Antibody side chains at the surface of a RelE/StbE toxin

The starting design is an antibody Fv set against a bacterial addiction module toxin of the RelE/StbE family.

Target: MELEWSTFAMADRETIFDYIEAESPQNAVLVDDRIETQIEMLVQFPESGRQGRVEGTRELVVELTPFIVAYRIEVDCVRILRVLNGAQQWPDVMPEDSAT

Starting design: VH: QVQLVQSGAEVKKPGSSVKVSCKASGGNFSKFPISWVRQAPGQGLEYLGEVLQKFDIINYNKKFKGRVTITADKSTSTAYMELSSLRSEDTAVYYCARDGPFTGYTYDPFAYWGQGTMVTVSS VL: DVVMTQSPLSLPVTLGQPASISCRSSQSLDEGYGGSSLNWFQQRPGQSPRRLIYKVSNRDSGVPDRFSGSGSGTDFTLKISRVEAEDVGVYYCMQGLDGLYTFGQGTKLEIK

Folding the sequences together gives this model.
């Protein structure tokens, strides 16, 4: 079982990193490490997430972050579809929380 | 300006390997995916894979998995594609391409293209 | 794997007339977590591909406004309102929603 990233998930991960980095480079790394580490566990435990809001998908709550990972279990891989802010439509909550 | 400059044309024998380089300038190398696409003579475009160095993400087209190795060197801003066990049907122009900036949750694929590297596999 | 099918594969067009290229995907590109991720590229004879349209309908910088893209789900269209001599080349659609990019076969546009 391998881990594969959609192009949108790559863009989500970069957007999240840059947003947090504007306030704290250290927190950007910390949050990204949490996202990466918990996603990597899906290779071993692919059914850890709840049923997703889109049919045929699952969602993993990334502990100690406001983020949710949307993914799909495929025959040969776990495919990461998106990394979303679980509280609101993207990206409303994150910018207000970091406002100067 | 983003520029992608590829290594020169190569002539290879079947069964050998080729490694094509793609040097990026005018941007933050590690933050953007570098993708590889090939085009056999008179044929269409075929995606091989990509690397996003910042997050250590490498995606391969399953058709080429096991023969293609994609790497990146941040210190030289250079991505590499190596194709092993070459066959005559691997004769093609090999392109690298880079995504544009991610702006919010907007997808911006293959905004910039290298000049191409002709690889000829002949006995 | 998502298969992208273009039609026509050969498109002879009279100068100044409109042209339309269809691209169909084997499955919907309308994911509930994002929009359509369909892109169009132009390859003039002897040149590297050049992006024309990204995310269905967004025209790239420097692309003339006679080019437009539209569509959703499985059906997408590139239109050229008035074909000019410089538009000769091969046009490709491409999808990228699932971390794999797949191209259509290409449509060769020629001036008749």
């Amino acid at each position: 079982m391998e881990l594969e990233w959609s192009t949108f998930a790559m863009a989500d991960r970069e957007t999240i990193f840059d947003y947090i980095e504007a306030e704290s480079p250290q927190n950007a790394v910390l949050v990204d490490d949490r996202i990466e580490t918990q996603i990597e566990m899906l290779v071993q435990f692919p059914e850890s997430g709840r049923q997703g809001r889109v049919e045929g998908t699952r969602e993993l709550v990334v502990e100690l972050t406001p983020f949710i990972v949307a993914y799909r279990i495929e025959v040969d891989c776990v495919r990461i579809l998106r990394v979303l802010n679980g509280a609101q439509q993207w990206p409303d909550v994150m910018p207000e929380d970091s406002a100067t | 300006q983003v520029q992608l400059v590829q290594s020169g044309a190569e002539v290879k024998k079947p069964g050998s390997s080729v490694k094509v380089s793609c040097k990026a300038s005018g941007g933050n190398f590690s933050k953007f995916p570098i993708s590889w696409v090939r085009q056999a003579p008179g044929q269409g475009l075929e995606y091989l894979g990509e690397v996003l160095q910042k997050f250590d993400i490498i995606n391969y087209n399953k058709k080429f998995k096991g023969r293609v190795t994609i790497t990146a060197d941040k210190s030289t801003s250079t991505a590499y594609m190596e194709l092993s066990s070459l066959r005559s049907e691997d004769t093609a122009v090999y392109y690298c391409a880079r995504d544009g900036p991610f702006t919010g949750y907007t997808y911006d694929p293959f905004a910039y293209w290298g000049q191409g590297t002709m690889v000829t596999v002949s006995s | 794997d998502v298969v992208m099918t273009q039609s026509p594969l050969s498109l002879p067009v009279t100068l100044g007339q409109p042209a339309s290229i269809s691209c169909r995907s084997s499955q919907s590109l309308d994911e509930g977590y994002g929009g359509s991720s369909l892109n169009w590229f132009q390859q003039r004879p002897g040149q590297s591909p050049r992006r024309l349209i990204y995310k269905v309908s967004n025209r790239d910088s420097g692309v003339p406004d006679r080019f437009s893209g539209s569509g959703s789900g499985t059906d997408f269209t590139l239109k050229i309102s008035r074909v000019e001599a410089e538009d000769v080349g091969v046009y490709y659609c491409m999808q990228g929603l699932d971390g794999l990019y797949t191209f259509g076969q290409g449509t060769k546009l020629e001036i008749k």

All structures and binding outcomes here are computed, not measured. Numbering is sequential along each chain; antibody residues are marked VH or VL, and unmarked residues belong to the target.

CDR-H2 lies against a helical face of the target. VH L52 and VH I57 cover M10, VH F55 rests on R13, E14, F17 and D32, and VH K31 and VH K54 form salt bridges with E14 and D18. In the light chain, VL Y33 reaches a patch around V54 and R82, VL D98 pairs with R72, and VL Y101 hydrogen-bonds to T7. Each variant is built on the incumbent, the best design so far, and compared with it.

1. VH K54F with VL S37V sharply decreases predicted affinity. No reliable pose emerges, but phenylalanine cannot keep the lysine's salt bridges to E14 and D18, a plausible cost. The replaced serine only grazes F8.

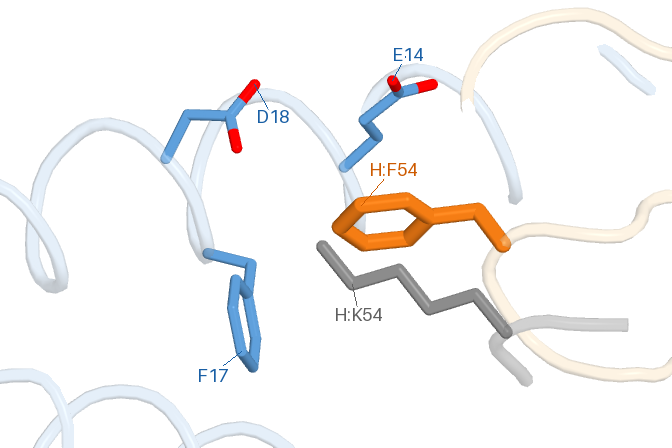
VH K54F beside E14, F17 and D18, with the old side chain gray, the new one orange and target residues blue. Only one of the repeated predictions is pictured each time, with dashes for its possible hydrogen bonds; the text follows the consensus of the predictions, so the two can differ.

2. With VH Y105L and VL G99I/Y101H, the modelled interface deteriorates greatly. Of the original residues, only VL Y101 makes firm contact, at T7. Disturbing it may matter, but the variant cannot be placed with confidence.

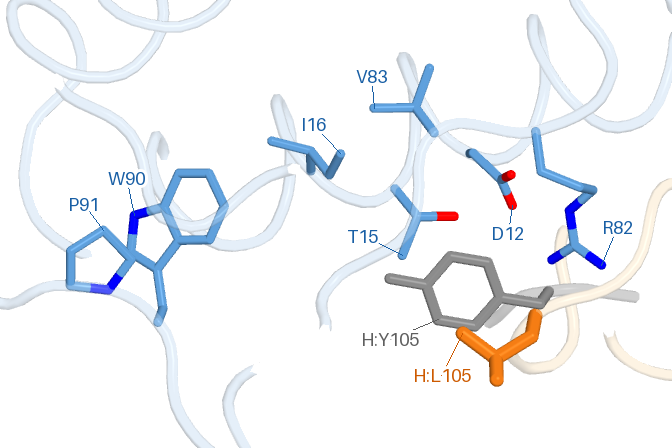
VH Y105L with target residues including D12, T15 and R82.

3. VH P33I/L52F with VL L100P increases predicted affinity and becomes the incumbent. VH I33 packs against M10, which proline only brushed, and VH F52 keeps its position's contact there. Fuller hydrophobic cover of the methionine may help, although the pose also shifts and VL P100, without steady contact, could act indirectly.

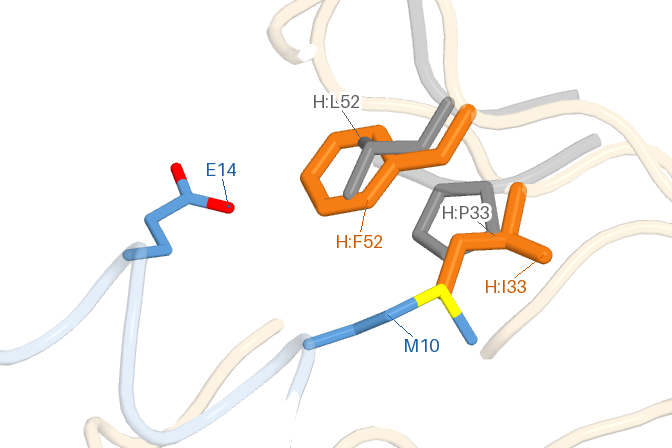
VH P33I/L52F near M10 and E14.

4. Predicted affinity decreases with VL Y33F/D98N. VL F33 still packs but, lacking a hydroxyl, loses the hydrogen bonds to T57, E59 and the R53 backbone. VL N98 trades salt bridges with R72 and R79 for a hydrogen bond to R72. Either loss could be responsible.

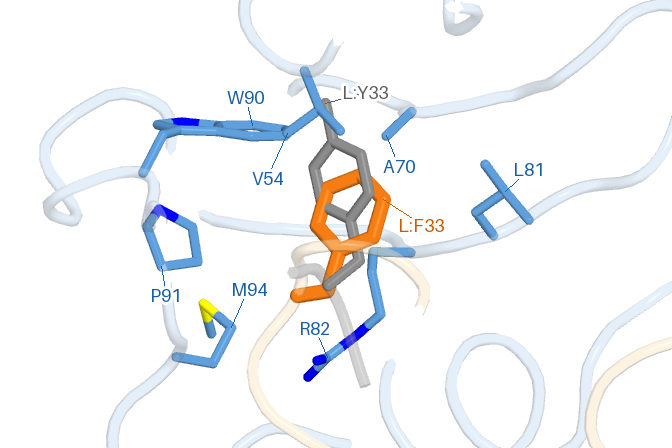
VL Y33F among target residues including V54, A70, L81 and R82.

5. VL G32S/S37Y leaves predicted affinity about unchanged, so the incumbent stays. VL S32 gains packing against P91, while VL Y37 only skims T7. The gain may be offset by VL Y33 letting go of V54 and T57.

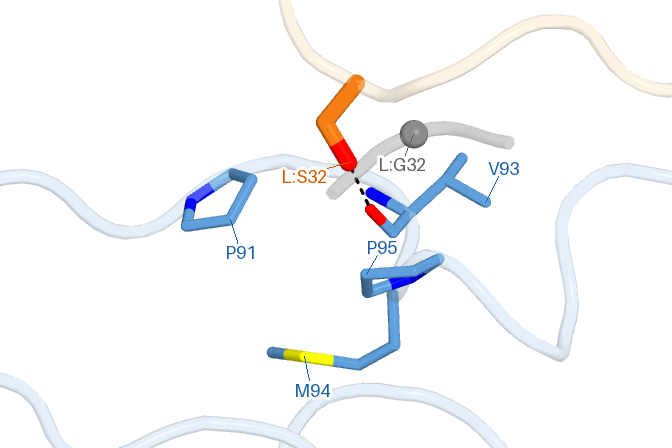
VL G32S near P91, V93, M94 and P95, with the old binder laid onto the new pose.

6. The modelled interface deteriorates under VH G100V with VL G32S/D98N. VL S32 packs against V54, but VL N98 again gives up the salt bridges to R72 and R79. VH position 100 has no steady contact before or after, though valine might restrict a CDR-H3 shape that glycine permits.

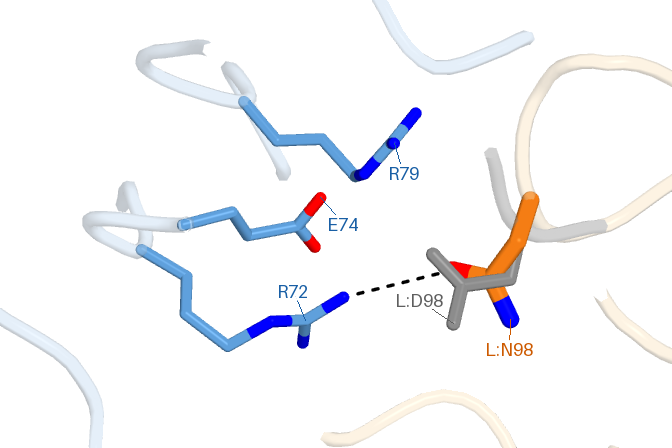
VL D98N beside R72, E74 and R79.

7. VH F52I/Y107I with VL L97Q brings a large decrease in predicted affinity. In the incumbent both aromatic rings lie against M10, and VH Y107 also touches A11 and hydrogen-bonds to E14. Isoleucines offer less surface and no hydroxyl, a possible cause, but there is no dependable pose to inspect.

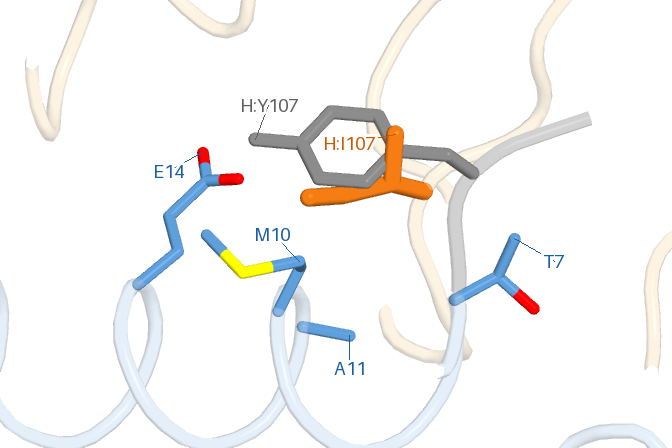
VH Y107I with T7, M10, A11 and E14.

8. For VH G100V with VL D98N, predicted affinity decreases steeply. The pose shifts, VL N98 scarcely reaches the arginines that aspartate paired with, and VH F102 leaves E14. This is variant 6 without VL G32S, so the serine appears to soften the loss in this setting.

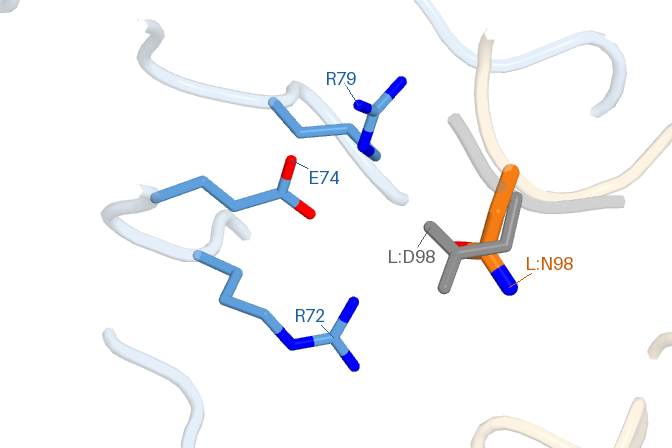
VL D98N and the target's R72, E74 and R79.

9. With VH F55M/N59M, the modelled interface deteriorates severely. Flexible methionines replace the ring spanning R13, E14, F17 and D32 and the amide that hydrogen-bonds to the W5 backbone. Either change may hurt; the new placement is too uncertain to tell.

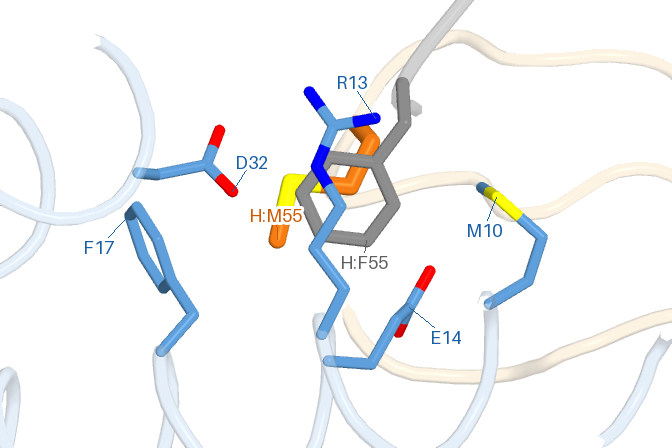
VH F55M with M10, R13, E14, F17 and D32.

10. VH D99S/T103S improves the modelled interface and is carried forward. Neither position holds the target before or after, so the effect is probably indirect, perhaps through the shape or charge of CDR-H3. In the shifted pose, VH F102 gains T7 and M10 and VH K54 packs against E14, while VL Y33 releases V54.

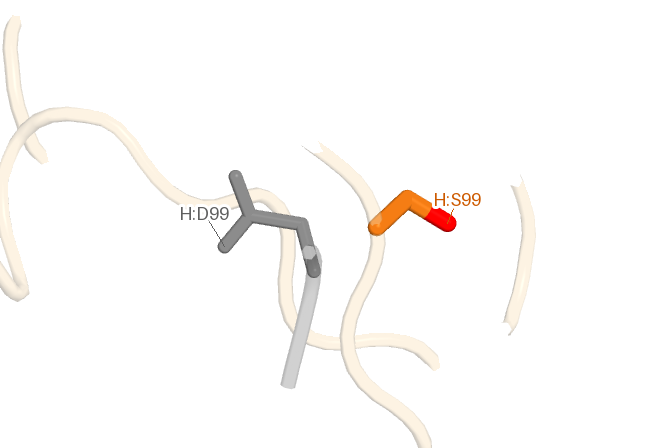
VH D99S, with no target residue close enough to draw.

11. Predicted affinity decreases markedly with VH F55L/F102V and VL G99N. As the pose moves, VH L55 loses E14, F17 and D32, VH V102 loses T7 and M10, and VH Y105 no longer hydrogen-bonds to D12. A new hydrogen bond from VL N99 to E4 apparently cannot compensate.

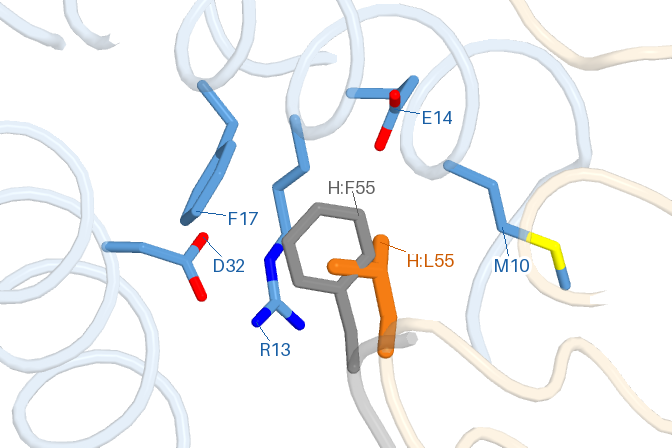
VH F55L beside M10, R13, E14, F17 and D32.

12. Combining VH G100V with VL G32S greatly decreases predicted affinity. Neither position makes much contact before or after, yet the pose changes, taking VH F102 off T7 and M10 and VH Y105 off A11. Every variant containing VH G100V has lost ground, suggesting that the loop favors glycine, although this replacement is never tested alone.

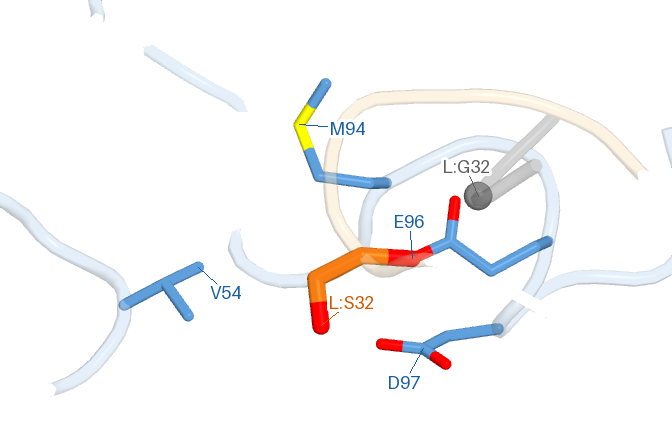
VL G32S near V54, M94, E96 and D97, with the old binder superimposed on the new pose.

13. VL D30Y/D98N increases predicted affinity, giving a new incumbent. VL Y30 packs against S98, where aspartate had no steady partner, and VL N98 exchanges the R79 salt bridge for a hydrogen bond to the E96 backbone. VL Y33 gains P95, and the VL G99 backbone bonds to R79. Earlier variants with VL D98N fared worse, so its value may depend on the light chain engaging this C-terminal loop.

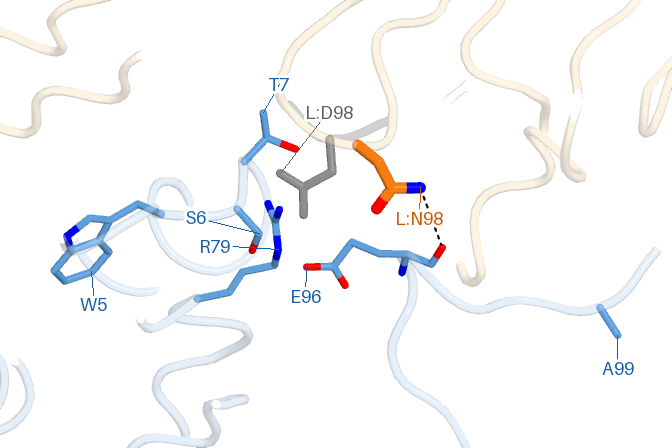
VL D98N with target residues including S6, R79 and E96.

14. The modelled interface deteriorates with VH K54F and VL Y30D/G32Y. VH F54 keeps F17 but forfeits the salt bridges to E14 and D18. VL D30 loses S98, and VL Y32 lies against V54 in place of glycine's backbone hydrogen bond to P95. Losses at both the acidic patch and the terminal loop probably contribute.

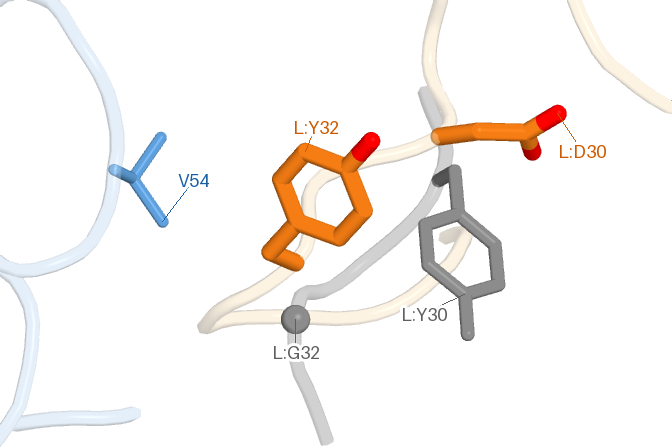
VL Y30D/G32Y with V54, the old binder overlaid on the new pose.

15. VH F55E with VL E31F decreases predicted affinity by a wide margin. VH E55 forms a salt bridge with R13, but loses F17 and puts negative charge near E14 and D32. That repulsion may outweigh the wider packing of VL F31, which adds L81 and R82 to the existing F8 contact.

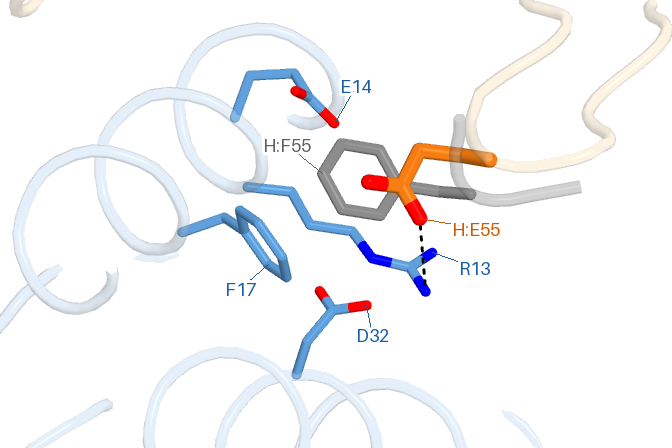
VH F55E among R13, E14, F17 and D32.

16. Predicted affinity holds roughly steady with VH F55L and VL Q27M/Y30V, and the incumbent is kept. VH L55 loses D32 but retains R13, E14 and F17, so leucine need not bring the loss seen in variant 11. VL V30 gives up S98 and, like VL M27, only brushes the target. Added CDR-H2 packing may balance the lost salt bridges of VH K31.

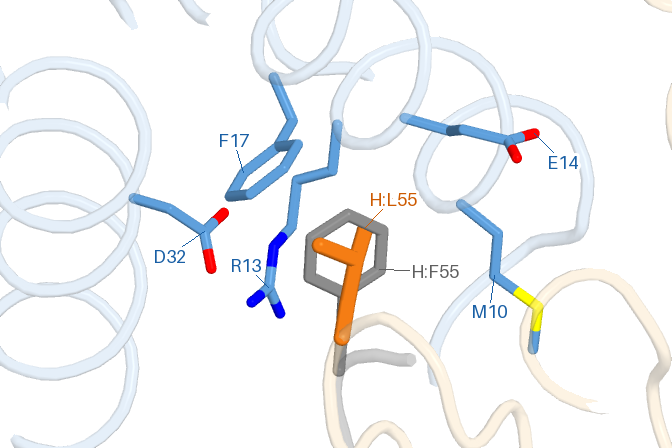
VH F55L shown with M10, R13, E14, F17 and D32.

The best design is variant 13, whose predicted affinity is far above that of the start and whose interface is modelled with confidence. It carries VH P33I/L52F/D99S/T103S and VL D30Y/D98N/L100P.

Final design: VH: QVQLVQSGAEVKKPGSSVKVSCKASGGNFSKFIISWVRQAPGQGLEYLGEVFQKFDIINYNKKFKGRVTITADKSTSTAYMELSSLRSEDTAVYYCARSGPFSGYTYDPFAYWGQGTMVTVSS VL: DVVMTQSPLSLPVTLGQPASISCRSSQSLYEGYGGSSLNWFQQRPGQSPRRLIYKVSNRDSGVPDRFSGSGSGTDFTLKISRVEAEDVGVYYCMQGLNGPYTFGQGTKLEIK

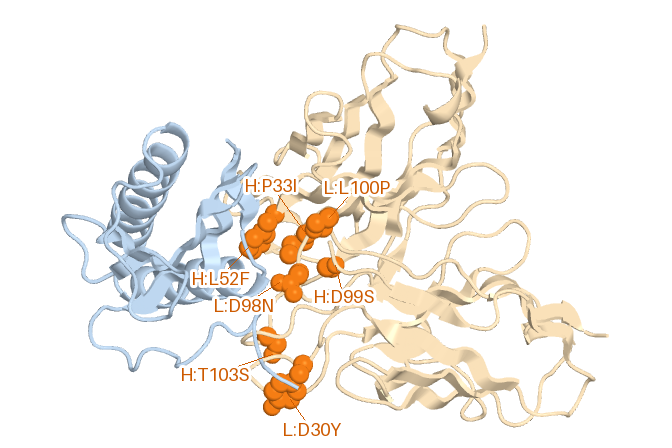
The final complex, with the target pale blue, the binder pale orange and side chains that differ from the start as orange spheres.

Against this target, the predictions favor hydrophobic cover of the helical face, bordered by positive charge. VH F52, VH I57 and VH F102 surround M10, while lysines at VH 31 and VH 54 meet E14 and D18. VH 55 suits a hydrophobic side chain against F17: phenylalanine, or leucine in some settings. Polar anchors come from VH N59 at the W5 backbone and VH Y105 at D12 and R82. In the light chain, the favored arrangement engages F8 and the C-terminal loop, using tyrosines at VL 30 and VL 33 and a neutral amide at VL 98.

The predictions also favor small residues within CDR-H3, with serines at VH 99 and VH 103 and glycine at VH 100. They disfavor variants that remove the charge at VH 54, put an acid at VH 55, place valine at VH 100 or shrink the aromatic rings around M10. Because the replacements come in groups, these preferences for single positions remain inferences.